# Designing a nanobody against a FimD/PapC C-terminal domain

The target is the FimD/PapC C-terminal domain-containing protein of *Escherichia coli*.

Target sequence: FKPLASRAGKDLNVIISDANGHFPPLGADVRQAEGGVSVGMVGENGHAWLSGVDENQQFTVHWGDQKTCAIHLPEHLEDVTKRLILPCH

Starting nanobody, numbered sequentially along the chain: QVQLVESGGGSAQPGGSLRLSCAVSGSDFEIDWMGWFRQAPGKQRELVARIIVGNGETNYADSVKGRFTISRDNGWNTVYLQSNSLKPEDSAVYYCNVLVYDLRSRSIENYWGQGTQVTVSS

A model of the two together, with the target as the first chain:
Amino acid sequence: FKPLASRAGKDLNVIISDANGHFPPLGADVRQAEGGVSVGMVGENGHAWLSGVDENQQFTVHWGDQKTCAIHLPEHLEDVTKRLILPCH
Amino acid sequence: QVQLVESGGGSAQPGGSLRLSCAVSGSDFEIDWMGWFRQAPGKQRELVARIIVGNGETNYADSVKGRFTISRDNGWNTVYLQSNSLKPEDSAVYYCNVLVYDLRSRSIENYWGQGTQVTVSS
Repeated sequence: FKPLASRAGKDLNVIISDANGHFPPLGADVRQAEGGVSVGMVGENGHAWLSGVDENQQFTVHWGDQKTCAIHLPEHLEDVTKRLILPCH
Repeated sequence: QVQLVESGGGSAQPGGSLRLSCAVSGSDFEIDWMGWFRQAPGKQRELVARIIVGNGETNYADSVKGRFTISRDNGWNTVYLQSNSLKPEDSAVYYCNVLVYDLRSRSIENYWGQGTQVTVSS
């Protein structure tokens, strides 16, 4: 067992886009897949600042009543120092 | 400011090849992706190929997989599209596309080239 201090989630600068290179609409809400807690909002060109997130977490991007796509953070975030491109399915 | 200079378009016979190039210049930005979209008359602009700078991952439209190859120079100043086994359906205006993080405004900005025509004889 390694003593690893539990940390508050990370803040990540991300770009959310689908497989066709399109972005969610401006204002789309990024929510934890469990519990629905908002962690950020999509700005222009897929740009979002996600707060309180951690490795391997899943989120759902929401706009309107029926429009969603899912994102998944990578298993390893320790070396992410720049924008992370997140495919949204 | 980011400037994009496209080259390599033109005419080809079916089964032929063309290599598109897009030179990226300017200052005070970091590139997040480089790629190519195309637009045929009466159609929406569609992704052809993209390479993600951070991890090198590539994305291709299903219609070009196995025929087109995206690449770049070591400095990420030029992106290339090697377009092989060309079909008349590939005829379109091809646009270089670069997504950047502007270091001054701290915003993500989406840049497009002027477009280069690719015409494949039917």

Every structure and binding outcome here is a computational prediction rather than an experimental observation.

## Mutant 1: W33Y/R50K/Y101H

Binder W33 rests against target S17, F23 and I85, binder R50 hydrogen-bonds to target S17, and binder Y101 lies against target R83. Is this mutant predicted to bind better than, worse than or the same as the parent sequence, here the starting nanobody?

Far worse. No reliable binding pose emerges. The changes look conservative, but smaller rings and the loss of arginine's branched hydrogen-bonding group may together undo the fit.

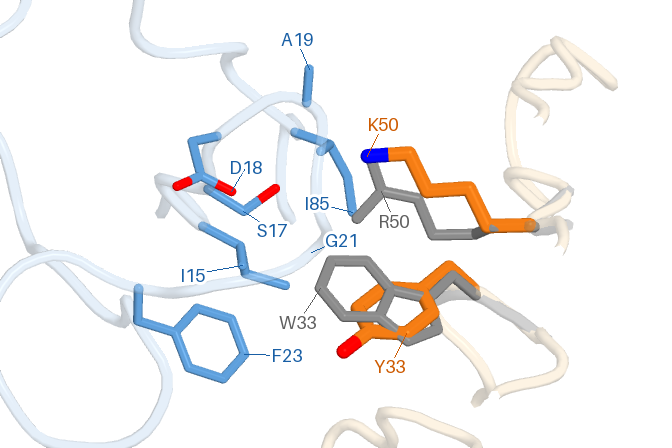
W33Y/R50K overlaid on the parent pose near target S17, F23 and I85, with old side chains gray, new ones orange and target residues blue. In every panel, a dashed line is a polar contact in that particular model; the text goes by what most predictions agree on, which may be fewer bonds.

## Mutant 2: W33I/Y101V/I108D

Binder W33 and Y101 cover target F23 and R83, respectively. In CDR3, binder I108 touches target I15, N45, H47 and R83, with a backbone hydrogen bond to N45. What affinity change is expected?

A large decrease. The binder cannot be placed with confidence. Two aromatic rings disappear, and burying a charge beside the nonpolar target I15 is probably costly too.

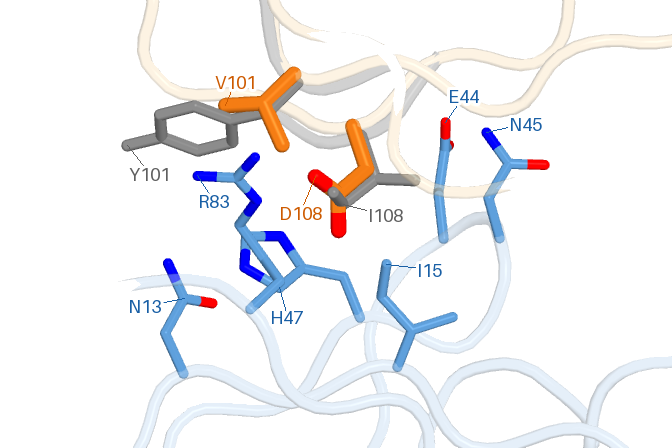
I108D/Y101V overlaid on the parent pose near target I15, N45, H47 and R83.

## Mutant 3: Y101H/E109Q/N110K

Binder Y101 leans on target R83, while E109 grazes target N45 and N110 grazes target F23 and N45. Could these CDR3 changes cost the binder some predicted grip?

Yes, the modelled grip loosens greatly. Yet H101 still meets target R83 and adds a hydrogen bond to it, while Q109 and K110 remain peripheral. The contacts do not explain the loss.

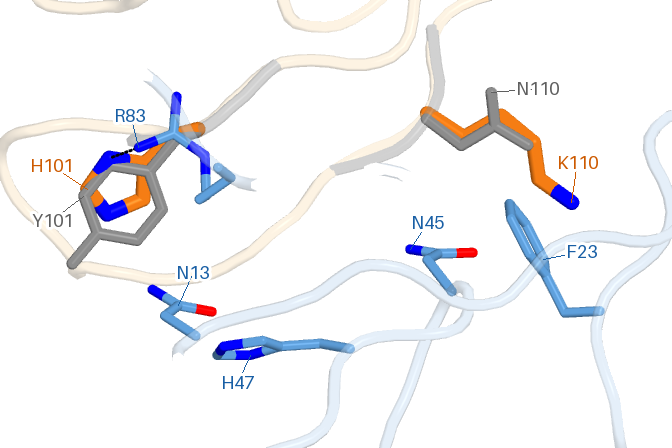
Y101H/N110K beside target F23, N45 and R83.

## Mutant 4: Y101W/I108V/N110Q

Binder Y101 and I108 share target R83, with I108 also reaching target I15, N45 and H47. Binder N110 sits at the rim. Does this mutant improve predicted binding?

Yes, and it becomes the parent sequence. W101 spreads across target N13, H47 and R83. V108 gives up target R83 but keeps its other contacts, and Q110 stays marginal. A broader ring may pair well with a smaller neighbour, though no change is tested alone.

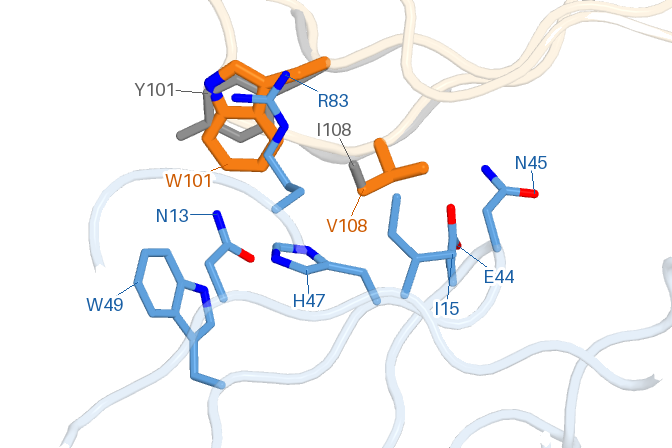
I108V/Y101W among target N13, I15, H47 and R83.

## Mutant 5: D32E/L99G/W101A

In CDR1, binder D32 touches target I15 and forms a salt bridge with target R83. In CDR3, L99 covers target I15 and F23, and W101 spans target N13, H47 and R83. Are these changes predicted to be favourable or unfavourable for binding?

Strongly unfavourable. No convincing complex forms. Glycine and alanine probably leave nonpolar surface uncovered, while the longer glutamate may misplace its charge.

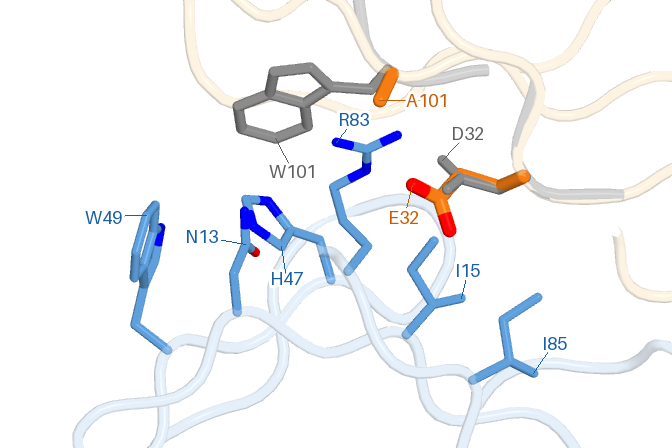
D32E/W101A overlaid on the parent pose near target N13, I15, H47 and R83.

## Mutant 6: D32G/W101M/E109F

Binder D32 and W101 both engage target R83, while E109 only brushes target N45. Is predicted binding better, worse or the same?

Far worse. The pose becomes uncertain. Target R83 loses both a charge partner and a ring to lie against, which a phenylalanine at the rim seems unable to offset.

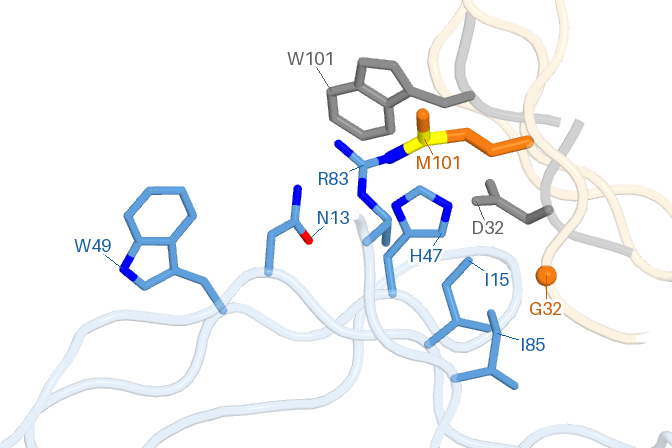
W101M/D32G beside target I15, H47 and R83.

## Mutant 7: W33I/W101Y/V108T

Binder W33 meets target S17 and F23, W101 meets target N13, H47 and R83, and V108 meets target I15, N45 and H47. How is affinity expected to change?

It falls sharply, with no dependable pose. The starting nanobody tolerates Y101, so suspicion falls on losing the broad ring at 33 or adding a hydroxyl at 108.

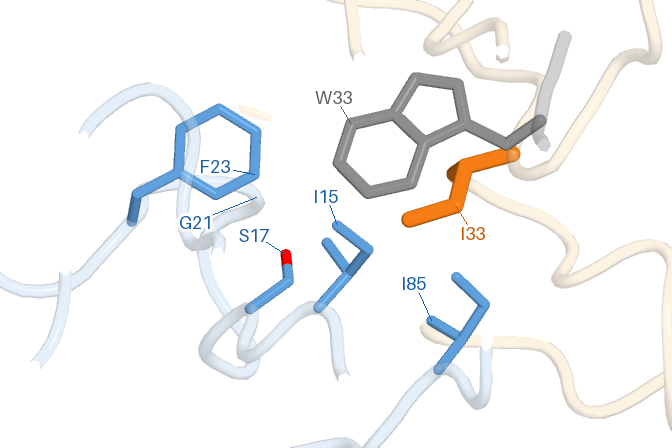
W33I beside target S17, F23 and I85.

## Mutant 8: G54D/W101F/Q110K

Binder G54, in CDR2, has no lasting target contact. W101 lies across target N13, H47 and R83, and Q110 skims target F23 and N45. Could these changes weaken the modelled grip?

No, the predicted grip tightens, and this mutant becomes the parent sequence. F101 touches only target R83, D54 just reaches target L84, and K110 stays peripheral. The contacts offer no clear reason for the gain, but the wider reach of tryptophan appears dispensable.

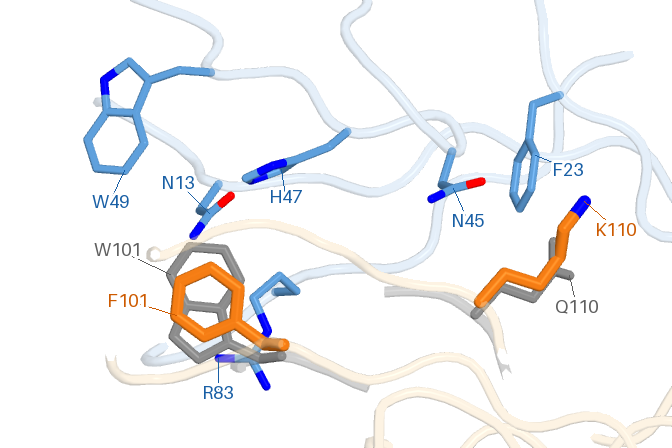
W101F/Q110K among target N13, F23, N45, H47 and R83.

## Mutant 9: D32N/W33F/K110N

Binder D32 pairs with target R83, W33 covers target S17, F23 and I85, and K110 makes only glancing contact. Is this mutant a predicted improvement in binding?

No, a large regression. The binder finds no settled position. N110 is tolerated in the starting nanobody, so the lost charge at 32 or the smaller ring at 33 is the likelier cause.

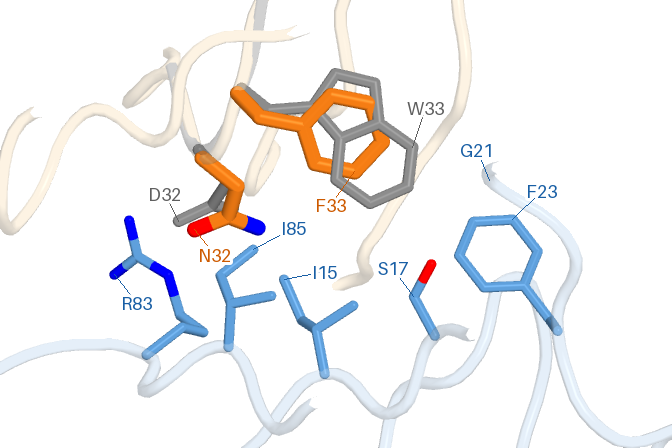
W33F/D32N overlaid on the parent pose near target S17, F23, R83 and I85.

## Mutant 10: D32S/L99Y/R106N

Binder D32 and L99 both touch target I15, with L99 also against target F23. Binder R106 grazes target H47. Do the predictions rate these changes favourable or unfavourable?

Very unfavourable. No trustworthy pose remains. Serine cannot keep the salt bridge to target R83, and tyrosine may be too bulky for leucine's place.

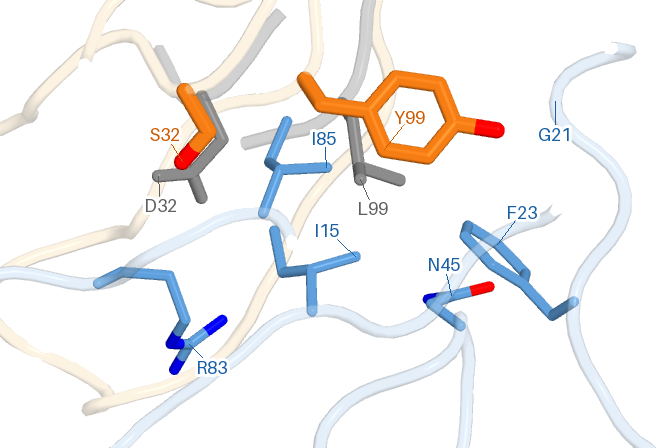
L99Y/D32S beside target I15, F23 and R83.

## Mutant 11: D54E/F101E/V108T

Binder D54 brushes target L84, F101 rests on target R83, and V108 sits against target I15 and H47. Is modelled binding better, worse or unchanged?

Far worse. The complex is poorly defined. Glutamate could in principle pair with target R83, but a ring against arginine's flat end may matter more. Threonine also brings polarity beside target I15.

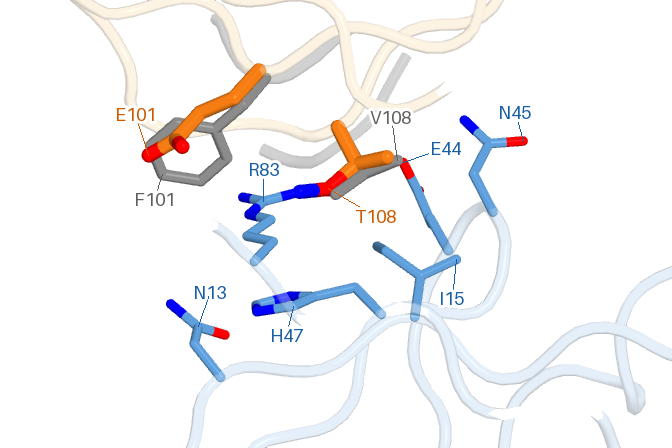
V108T/F101E beside target I15, H47 and R83.

## Mutant 12: R50Y/F101E/V108T

In CDR2, binder R50 hydrogen-bonds to target S17, while F101 covers target R83 and V108 covers target I15 and H47. What is the expected effect on affinity?

A steep decrease, without a reliable pose. F101E/V108T is shared with mutant 11 and may be enough to cause the loss, so R50Y cannot be judged separately.

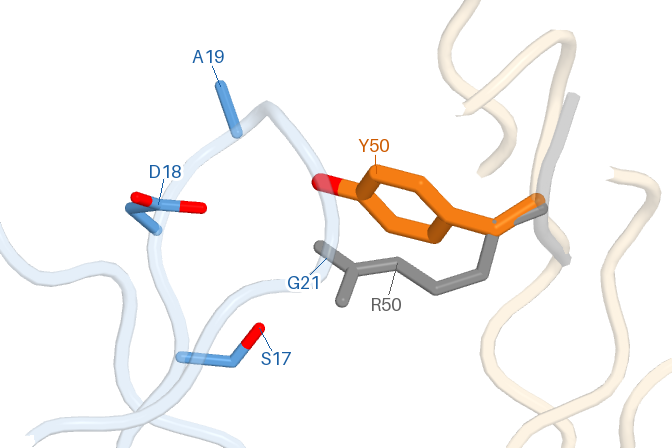
R50Y overlaid on the parent pose near target S17, D18, A19 and G21.

## Mutant 13: D32H/R50Q/S107Q

Binder D32 and R50 make polar links to target R83 and S17, respectively, while S107 skims target H47. Could the binder lose some predicted grip?

Yes, a great deal, and its placement becomes uncertain. Removing the acid at 32 and shortening the side chain at 50 plausibly disrupts both links.

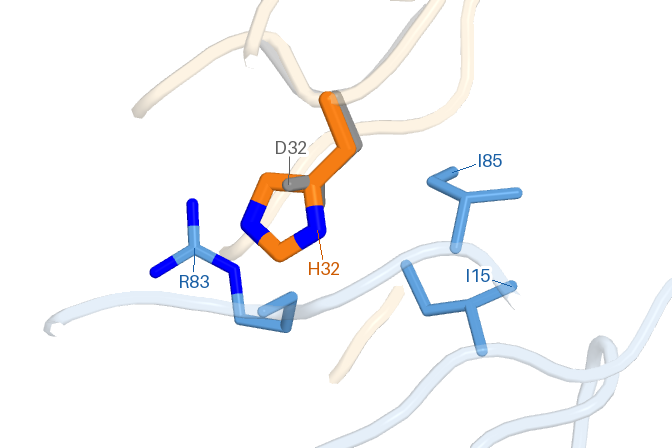
D32H overlaid on the parent pose near target I15, R83 and I85.

## Mutant 14: I52K/L99F/F101Q

Binder I52, in CDR2, nestles against target I85. L99 meets target I15 and F23, and F101 meets target R83. Does computed binding improve?

No, it regresses badly. No clear pose is found. Lysine puts charge at a nonpolar contact, phenylalanine may crowd position 99, and glutamine removes a ring. Any of these could contribute.

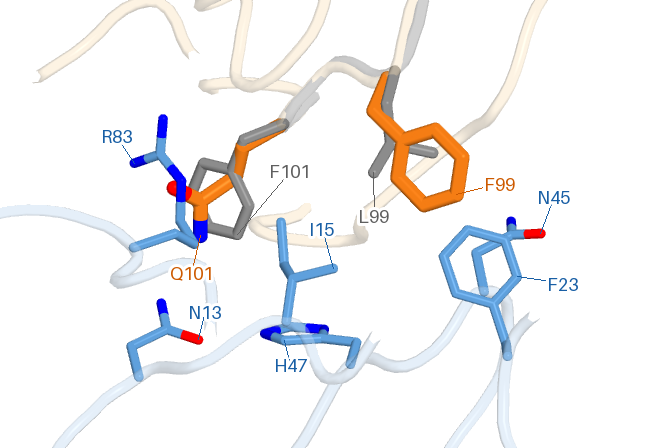
L99F/F101Q overlaid on the parent pose near target I15, F23 and R83.

## Mutant 15: I52F/L99K/F101L

Binder I52 and L99 cover the nonpolar target residues I85, I15 and F23, while F101 lies along target R83. Is the predicted effect favourable or unfavourable?

Heavily unfavourable. The binder lacks a credible pose. Burying lysine at 99 is a likely penalty, though the altered shapes at 52 and 101 may also fit poorly.

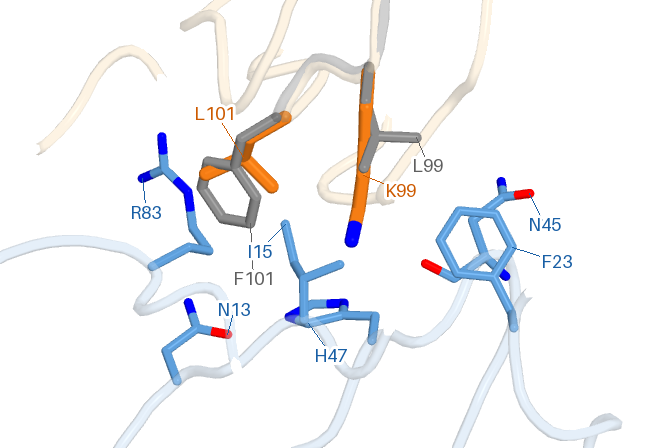
L99K/F101L overlaid on the parent pose near target I15, F23 and R83.

## Mutant 16: E30Q/D32Y/K110L

In CDR1, binder E30 forms salt bridges with target K82 and R83, and D32 adds its own to R83. Binder K110 lies at the edge. Is binding expected to be better, worse or the same?

Far worse. No firm pose emerges. Both acids facing this positive patch are gone, which probably matters more than the change at the edge.

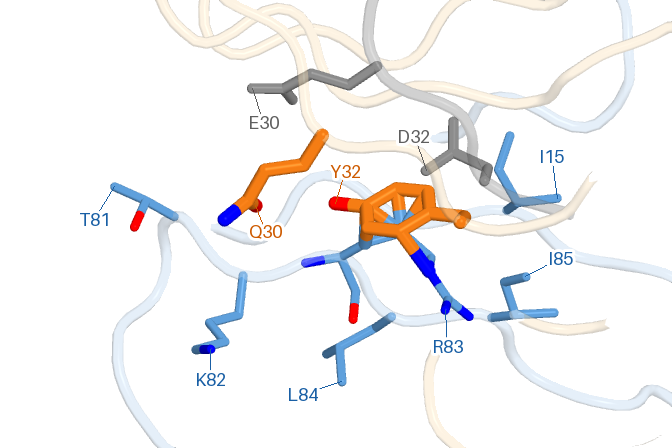
D32Y/E30Q beside target I15, K82 and R83.

## Mutant 17: F101Y/V108I/K110N

Binder F101 touches target R83, V108 touches target I15 and H47, and K110 grazes target F23 and N45. These changes restore the starting CDR3 while keeping D54. What affinity change is predicted?

A decrease, though the pose holds. Y101 keeps target R83, I108 adds packing against target N45 and R83, and N110 stays marginal. Binder framework residue F37 also regains target G21.

These extra contacts do not explain the decline. The comparison does suggest that F101, V108 and K110 help as a group.

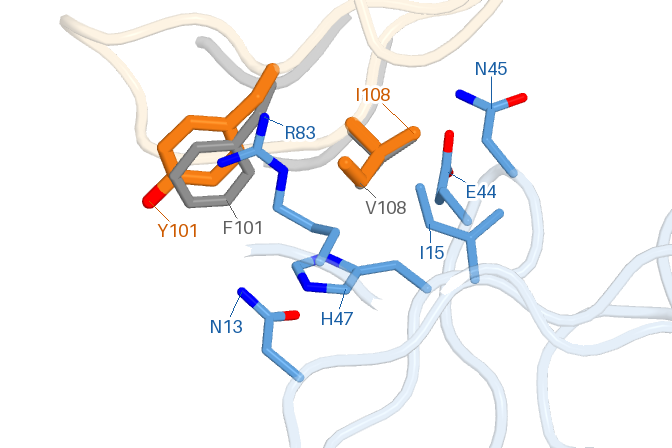
V108I/F101Y among target I15, N45, H47 and R83.

## Mutant 18: E30D/L99Y/F101H

Binder E30 bridges target K82 and R83, L99 covers target I15 and F23, and F101 leans on target R83. Could these changes loosen the predicted grip?

Yes, severely, leaving no reliable pose. Aspartate may fall short of its partners. L99Y and histidine at 101 each appear in another poor mutant, so both are also suspects.

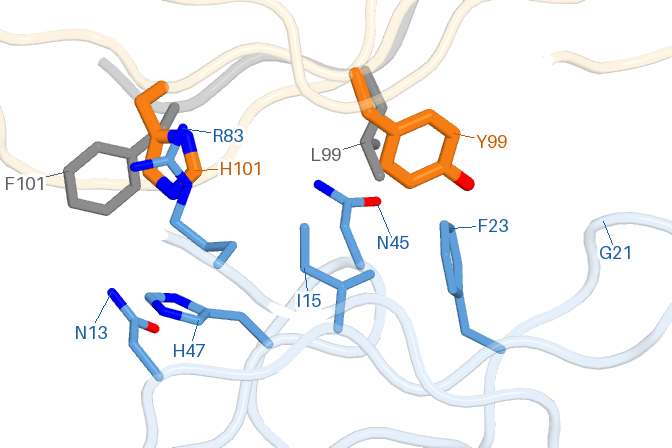
L99Y/F101H overlaid on the parent pose near target I15, F23 and R83.

## What the target wants from a binder

The best design is mutant 8, which carries G54D/Y101F/I108V/N110K relative to the start. It is predicted to bind far better than the starting nanobody, with a confidently modelled interface.

Final sequence: QVQLVESGGGSAQPGGSLRLSCAVSGSDFEIDWMGWFRQAPGKQRELVARIIVDNGETNYADSVKGRFTISRDNGWNTVYLQSNSLKPEDSAVYYCNVLVFDLRSRSVEKYWGQGTQVTVSS

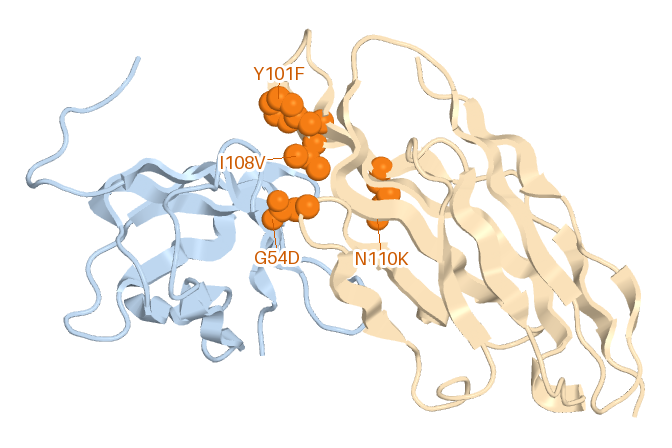
The final complex, with the target pale blue, the binder pale orange and side chains that differ from the start as orange spheres.

Because every mutant combines several changes, preferences at single positions are inferences. The predictions favour acids facing target K82 and R83, specifically binder E30 and D32. Target R83 also appears to want a largely nonpolar aromatic ring at binder position 101. Phenylalanine serves in the best design, and tryptophan and tyrosine also support a defined pose.

Over target I15, F23 and I85, the predictions favour the broad ring of binder W33 and the aliphatic side chains of I52, L99 and V108. Hydrogen bonds from binder R50 to target S17, and through the backbone between binder V108 and target N45, complete the interface. Binder positions 54 and 110 lie at the margin and accept aspartate and lysine.

The changes to avoid, by these predictions, are removing the CDR1 acids, shrinking W33, replacing R50, resizing L99, putting histidine or a non-aromatic residue at 101, and bringing polar or charged side chains to 52, 99 or 108.